A small helical binder for an ABC transporter substrate-binding protein

A lone tryptophan sits on a strand of our target, among the hydrophobic side chains of neighbouring strands and helices. The target is an ABC transporter substrate-binding protein from Inhella sp., possibly just one domain of it.

Target sequence: MKTSILRHPSLAALLLALGLGSAQAQNAWIVGQSAPLTGSNAAFGQDIRDGALAYFKSVNAQGGVAGAPIELVTLDDQNQRETAGENTTKLLQTRGLVALFGYASATLSLDAMPQAEKAGVLFFAPFS

Starting binder, with 79 residues in three helices: SALDEAKEKLKELFKISLDPNSSVAEINKAFPDFLEALVEFRKDVIKSKDFDQMEEFKKERKKLQKENRDEVIERVASS

In silico complex, binder last:
């Protein structure tokens, strides 16, 4: 790193500021999700997950984005707000995570959104 | 510019994501489109070393994420 870069964030810090994770994260674009997979509302949570998996599989078959696949990691929150918050904490520790997606309700999103913002990770498509 | 494209795709992603009339297919398409624009923006910043553009994007992202959070909170409060 040259001395002129000391006035600017390092490349790794720049990638984190853009929500792309570390420079090594280009092996895959990891999207995290908390959704009900069991318990109440499980059918809806499974539908969100399965629709995204099918679409990302199609994108990946065409070469992914910038040569890297998009991968979805879904954790079961049983439609419980507290569990969605805990799942979010775990997902934010995932290497290569670039976004959180598809939480099954606004209520399930309440503990997740502040965590994503603090971590500089995009949070999109909360369902209502 | 690559900066402008990344900002516009991010705005569009949030707009589509929050619209109750959006289909799952529209949402799923908007995310890879944004990711591609973001990758091109990242490449442009690395090549040009114009790190002020990163600060501008970061400000827009923070603004949009706050607006997104405020909308979600409002929906919970009015339900």
């Amino acid at each position: 790193m040259k001395t002129s870069i000391l006035r600017h964030p390092s490349l790794a810090a720049l990638l984190l500021a853009l929500g792309l994770g570390s420079a090594q994260a280009q092996n895959a674009w990891i999207v995290g999700q908390s959704a009900p997979l069991t318990g109440s509302n499980a059918a809806f949570g499974q539908d969100i997950r399965d629709g995204a998996l099918a679409y990302f599989k199609s994108v990946n078959a065409q070469g992914g984005v910038a040569g890297a696949p998009i991968e979805l990691v879904t954790l079961d929150d049983q439609n419980q707000r507290e569990t969605a918050g805990e799942n979010t904490t775990k997902l934010l520790q995932t290497r290569g995570l670039v976004a959180l997606f598809g939480y099954a309700s606004a209520t399930l999103s309440l503990d997740a959104m502040p965590q994503a913002e603090k971590a500089g990770v995009l949070f999109f498509a909360p369902f209502s | 510019s690559a900066l402008d494209e990344a900002k516009e795709k991010l705005k569009e992603l949030f707009k589509i994501s929050l619209d109750p009339n959006s289909s799952v297919a529209e949402i799923n398409k908007a995310f890879p489109d944004f990711l591609e624009a973001l990758v091109e923006f990242r490449k442009d910043v690395i090549k040009s070393k114009d790190f002020d553009q990163m600060e501008e994007f970061k400000k827009e992202r923070k603004k949009l994420q706050k607006e997104n959070r405020d909308e979600v909170i409002e929906r919970v409060a009015s339900s």

Every structure and effect on binding here is computed, not measured. Each step mutates the binder and is compared with the parent sequence, the best design so far.

1. Do aspartate in place of Phe31 and arginine in place of Val72 weaken binding? Yes, drastically, by prediction. In the parent, Phe31 on helix 2 nestles among the target's Val31, Phe56, Ala99 and Phe124, while Val72 on helix 3 meets its Ala106, Met113 and Pro126. The variant cannot be placed reliably. Burying either charge is probably costly.

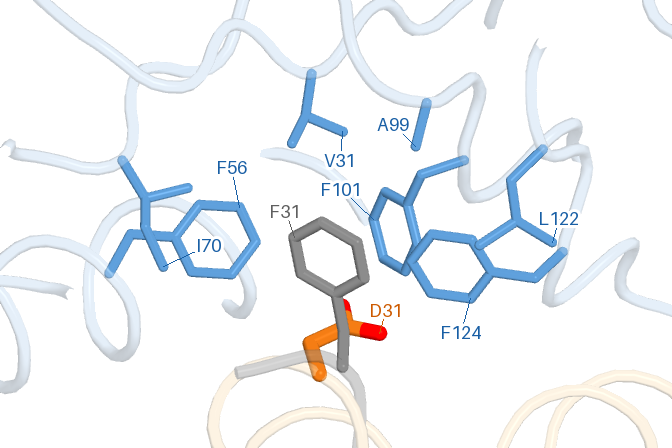
Aspartate in place of Phe31, overlaid on the parent's pose near target Val31, Phe56 and Phe124, with the old side chain gray, the new orange and the target blue. Only one of the repeated predictions is pictured each time, with dashes for its possible hydrogen bonds; the text counts only contacts that most of the models share.

2. Do isoleucines in place of Lys29 and Phe34 help or harm? Neither, really: predicted binding is about the same, and the parent stays. On helix 2, Ile29 leans on the target's Tyr55 as lysine did, while Ile34 gives up phenylalanine's hold on target Leu122. Gains and losses elsewhere may balance out.

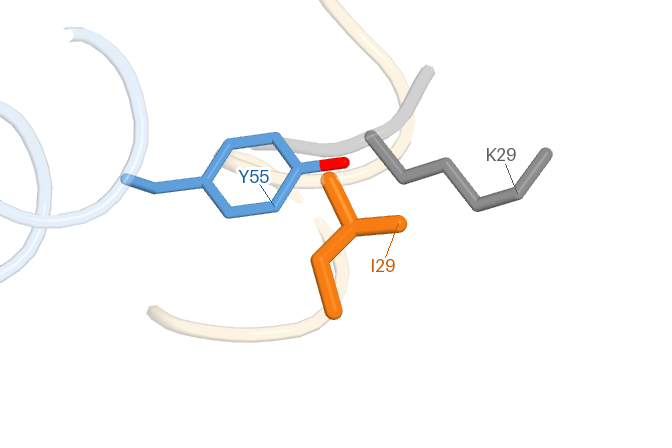
Isoleucine in place of Lys29, beside target Tyr55.

3. Is it true that tyrosine in place of Phe31, with leucine in place of Val39, binds more poorly? Yes, far more poorly in the model, with no dependable arrangement. Tyrosine brings a hydroxyl to a greasy pocket, and leucine adds bulk where valine fits against the target's Trp29 and Ala66. Either could be responsible.

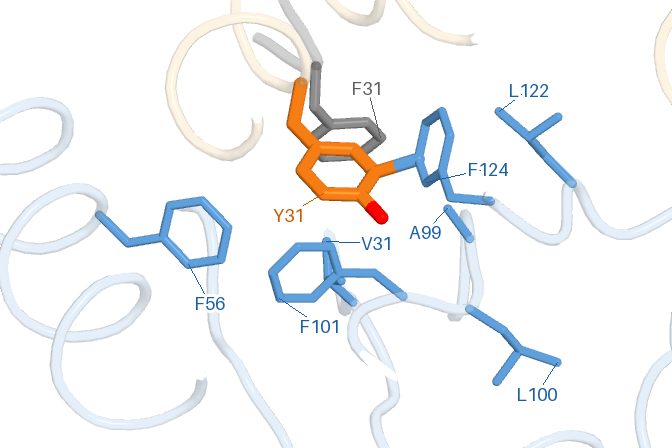
Tyrosine in place of Phe31, among target Val31, Phe56, Phe101 and Phe124.

4. Which binds more strongly, the parent or glutamine in place of Arg75? The parent, the prediction says. This helix 3 arginine only grazes the target's Ser128, and glutamine only grazes its Ala106, so the contacts do not explain the loss.

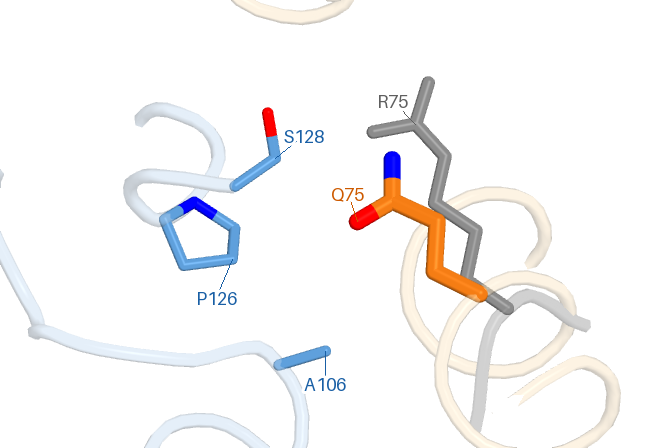
Glutamine in place of Arg75, near target Ala106, Pro126 and Ser128.

5. Does asparagine in place of Leu35 leave binding intact? No, predicted binding is severely impaired. From helix 2, leucine rests on the target's Trp29, Val65 and Ile70; with asparagine, no convincing complex emerges. This mutation comes alone, and suggests that the patch needs a nonpolar partner.

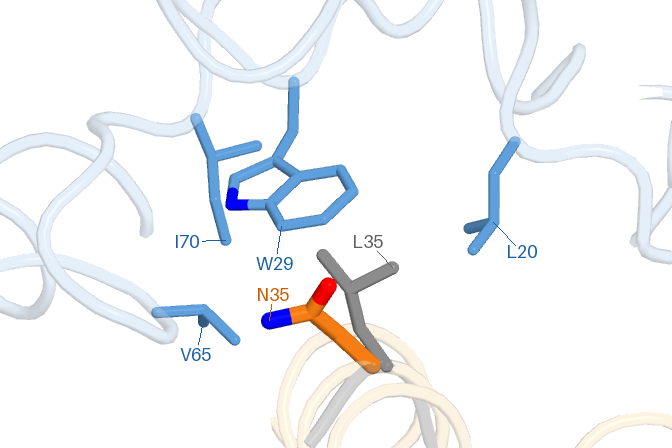
Asparagine in place of Leu35, overlaid on the parent's pose near target Trp29, Val65 and Ile70.

6. Do phenylalanine in place of Leu18 and lysine in place of Arg61 disrupt association? No, they are predicted to promote it, and both enter the parent sequence. On helix 1, leucine hardly reached the target's Pro126, whereas the ring contacts its Met113, Phe123, Phe124 and Pro126. On helix 3, Lys61 settles against target Leu122, where arginine had only glancing contacts. The added packing seems to outweigh a lost hydrogen bond from binder Asn68 to the target's Phe123 backbone.

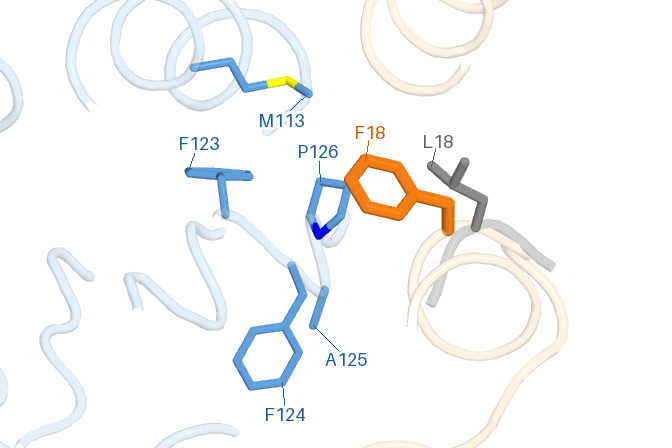
Phenylalanine in place of Leu18, with target Met113, Phe123, Phe124 and Pro126.

7. Does lysine in place of Ile73 weaken binding? No, predicted binding strengthens, and we keep the lysine. Both side chains lie against the target's Leu110, and the binder's Gln65 and Arg69 now pack against target Glu117. Perhaps lysine's long stem preserves the nonpolar contact while helix 3 settles more favorably.

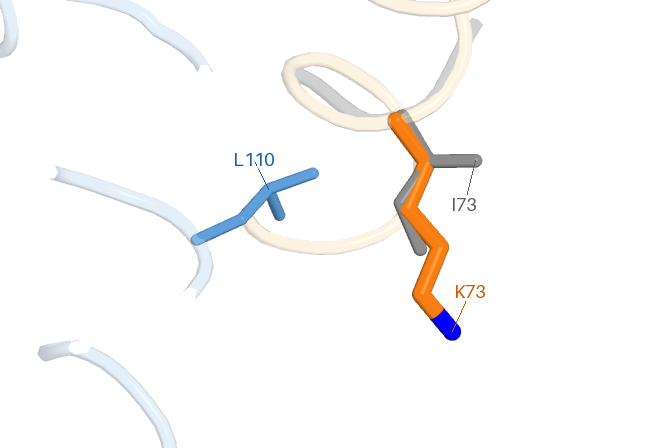
Lysine in place of Ile73, beside target Leu110.

8. Do isoleucine in place of Arg42 and glutamine in place of Asn68 help or harm? They harm predicted binding. Arg42, on helix 2, only skimmed the target's Trp29, while isoleucine engages its Leu11, Leu14, Leu15 and Leu18. Binder position 68 just brushes target Met113 either way. The richer contacts leave the decline unexplained.

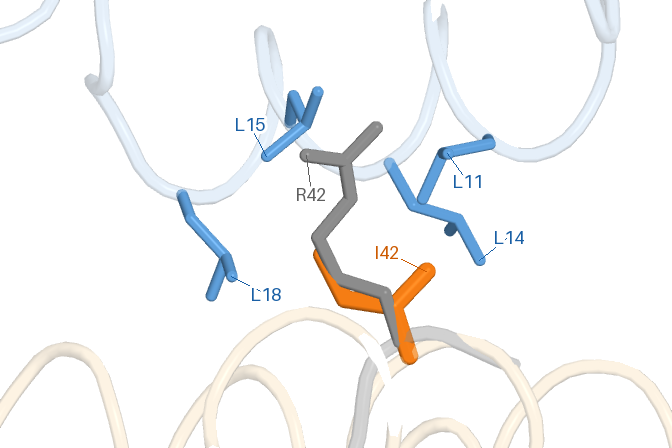
Isoleucine in place of Arg42, with the old binder overlaid on the new pose, near target Leu11, Leu14, Leu15 and Leu18.

9. Would you be right to expect poorer binding with arginine in place of Phe31 and alanine in place of Val39? Yes, the predicted loss is large, and the binder's placement becomes uncertain. Arginine brings charge to the hydrophobic pocket, and alanine offers the target's Trp29 and Ala66 less surface. We cannot separate the two effects.

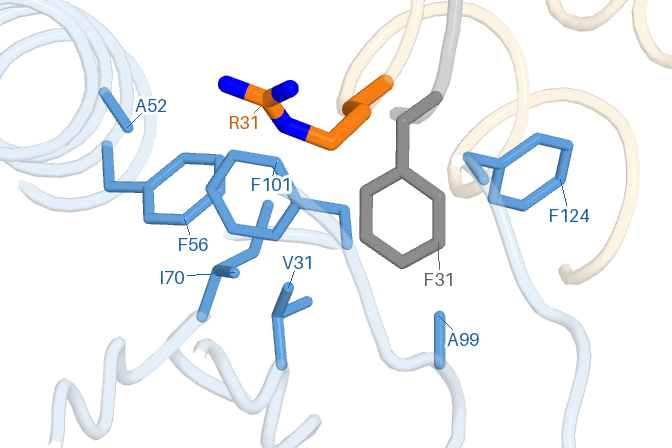
Arginine in place of Phe31, among target Val31, Phe56, Ile70 and Phe124.

10. How does isoleucine in place of Phe34, with valine in place of Lys73, rank against the parent? The parent is predicted to bind far more strongly. The shorter side chains scarcely reach their respective target partners, Leu122 and Leu110, and binder Val72 also loses Leu110. Ile34 was tolerated in step 2, which casts suspicion on valine, although the surrounding sequence differs.

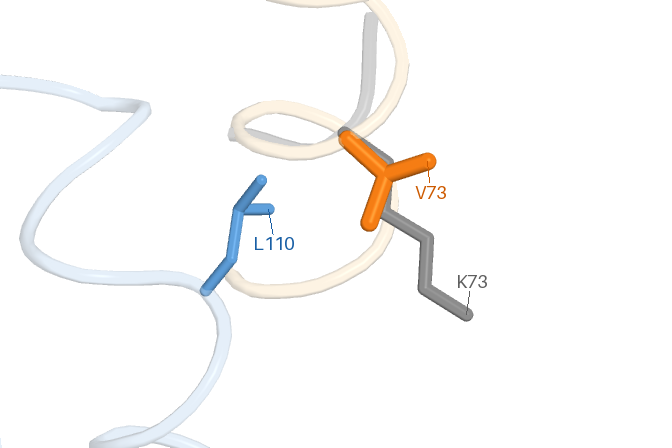
Valine in place of Lys73, with the old binder overlaid on the new pose, beside target Leu110.

11. Do glutamate in place of Phe14 and valine in place of Ile27 leave binding intact? No, they impair it in the model. Phe14, on helix 1, covered the target's Leu122 and Phe124; glutamate makes only marginal contact. On helix 2, valine keeps target Phe124 and Ala125 but loses Phe127. Both plausibly leave nonpolar surface uncovered.

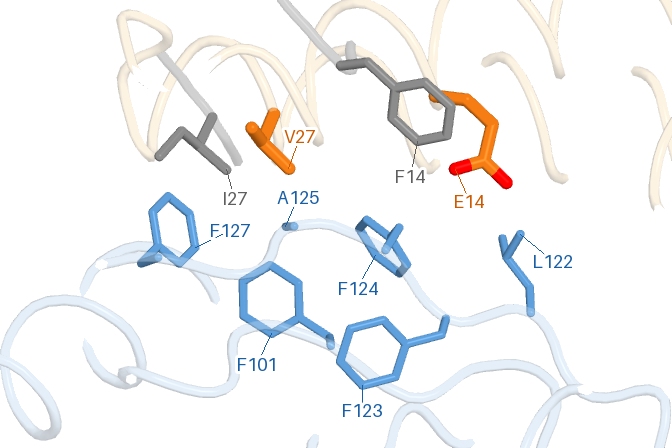
Valine in place of Ile27 and glutamate in place of Phe14, near target Leu122, Phe124, Ala125 and Phe127.

12. Do tyrosine in place of Leu13 and glutamate in place of Arg69 disrupt association? Yes, badly, according to the prediction. Tyrosine retains leucine's contact with target Phe124, but Arg69's salt bridge to target Glu117 gives way to neighbouring negative charges. Repulsion is a likely contributor, though helix 1 also loses contacts, including Ser17's hydrogen bond to the target's Ala125 backbone.

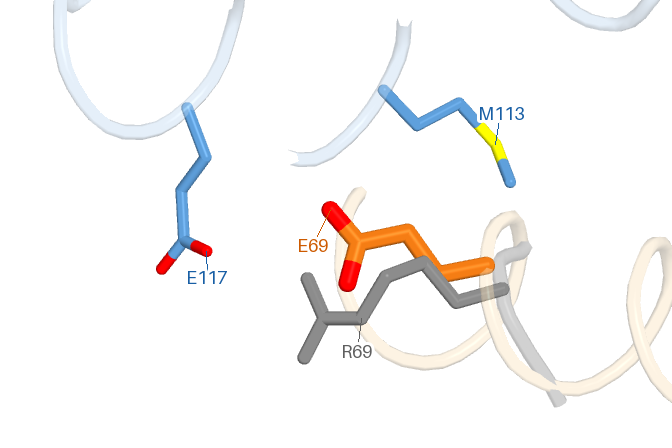
Glutamate in place of Arg69, with the old binder overlaid on the new pose, near target Met113 and Glu117.

13. Do valines in place of Asn28 and Pro32 weaken binding? No, they strengthen it in the model, and both are carried forward. Val28 gives up a hydrogen bond to the target's Gly51 backbone, keeps its Ala52 and Tyr55, and adds Phe56 and Phe101. Val32 keeps target Tyr55 and Val59, trading Ile70 for Phe56. Nonpolar side chains seem to suit this aromatic surface, and removing proline may steady helix 2.

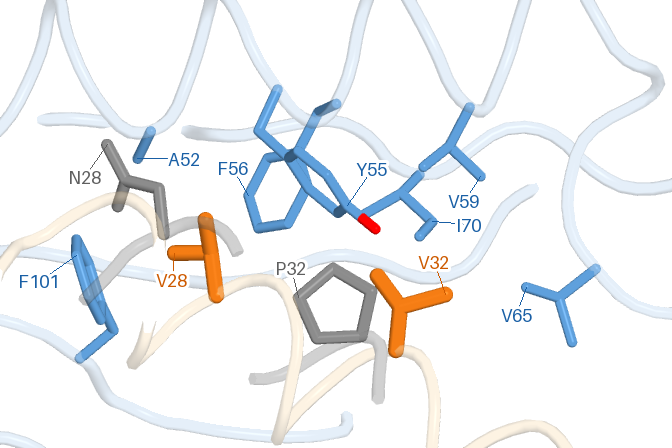
Valines in place of Asn28 and Pro32, with target Ala52, Tyr55, Phe56, Val59 and Phe101.

14. Do leucine in place of Ser17 and tryptophan in place of Val32 help or harm? They do great harm to predicted binding, leaving no trustworthy complex. Serine sat against the target's Phe124 and Ala125, making a hydrogen bond that leucine's side chain cannot. Tryptophan may also overfill valine's space beside target Tyr55, Phe56 and Val59.

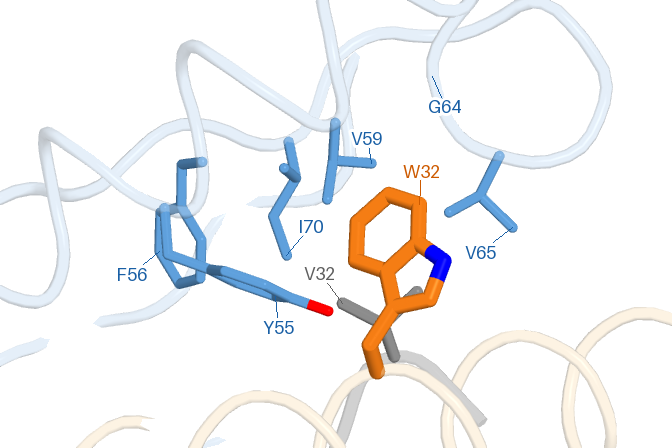
Tryptophan in place of Val32, near target Tyr55, Phe56 and Val59.

15. Is it true that aspartate in place of Val24 binds more poorly? Yes, as modelled. Valine, early in helix 2, fits against the target's Ile48, Gly51, Ala52 and Phe127; aspartate meets only Tyr55. The binder's Ile27 and Val28 lose contacts too, suggesting that the charge dislodges this end of the helix.

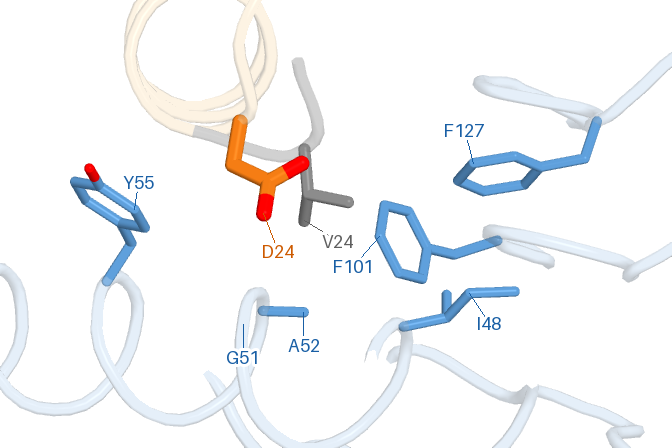
Aspartate in place of Val24, near target Ile48, Ala52, Tyr55 and Phe127.

16. Which binds more strongly, the parent or tyrosine in place of Phe14 with isoleucine in place of Arg69? The parent is expected to. Tyr14 still contacts target Leu122, and Ile69 keeps target Met113 but cannot form the salt bridge to Glu117. Binder Phe18 also loses target Met113 and Phe124. As in step 12, the missing bridge is a plausible but unisolated cause.

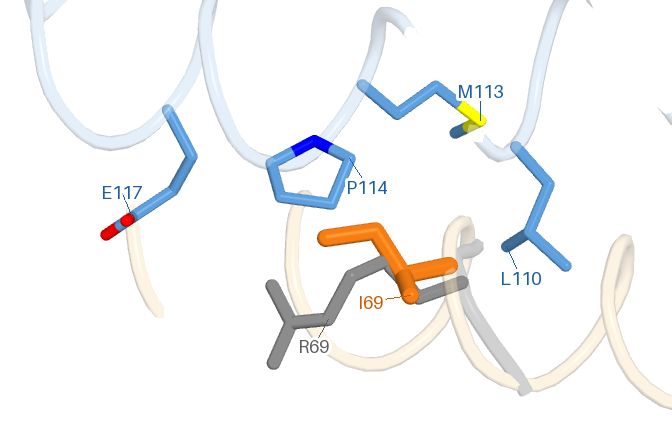
Isoleucine in place of Arg69, near target Met113 and Glu117.

The best design comes from step 13. It carries Phe18, Val28, Val32, Lys61 and Lys73, and is predicted to bind far better than the start, with a confidently modelled interface.

Final binder: SALDEAKEKLKELFKISFDPNSSVAEIVKAFVDFLEALVEFRKDVIKSKDFDQMEEFKKEKKKLQKENRDEVKERVASS

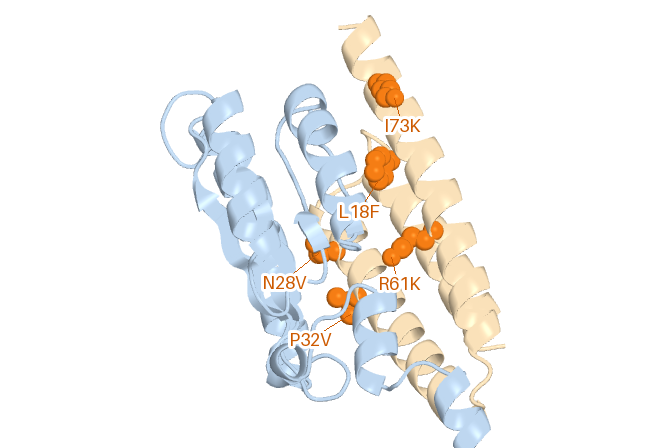
The final complex, with the target pale blue, the binder pale orange and side chains that differ from the start as orange spheres.

What, then, does this target want? The predictions favor a hydrophobic face on binder helix 2: Phe31 in the pocket around target Phe56 and Phe124, Leu35 and Val39 against target Trp29, and compact valines at 24, 28 and 32 along the helix bearing target Tyr55. On helix 1, they favor phenylalanines at 14 and 18 and a small hydrogen-bonding Ser17. On helix 3, they favor Arg69 opposite target Glu117 and the long Lys73 over target Leu110.

They disfavor aspartate at binder position 24, asparagine at 35 and, less explicably, glutamine at 75. On the weaker evidence of paired mutations, they also argue against charge or a hydroxyl at 31, added bulk at 17 and 32, and negative charge facing target Glu117.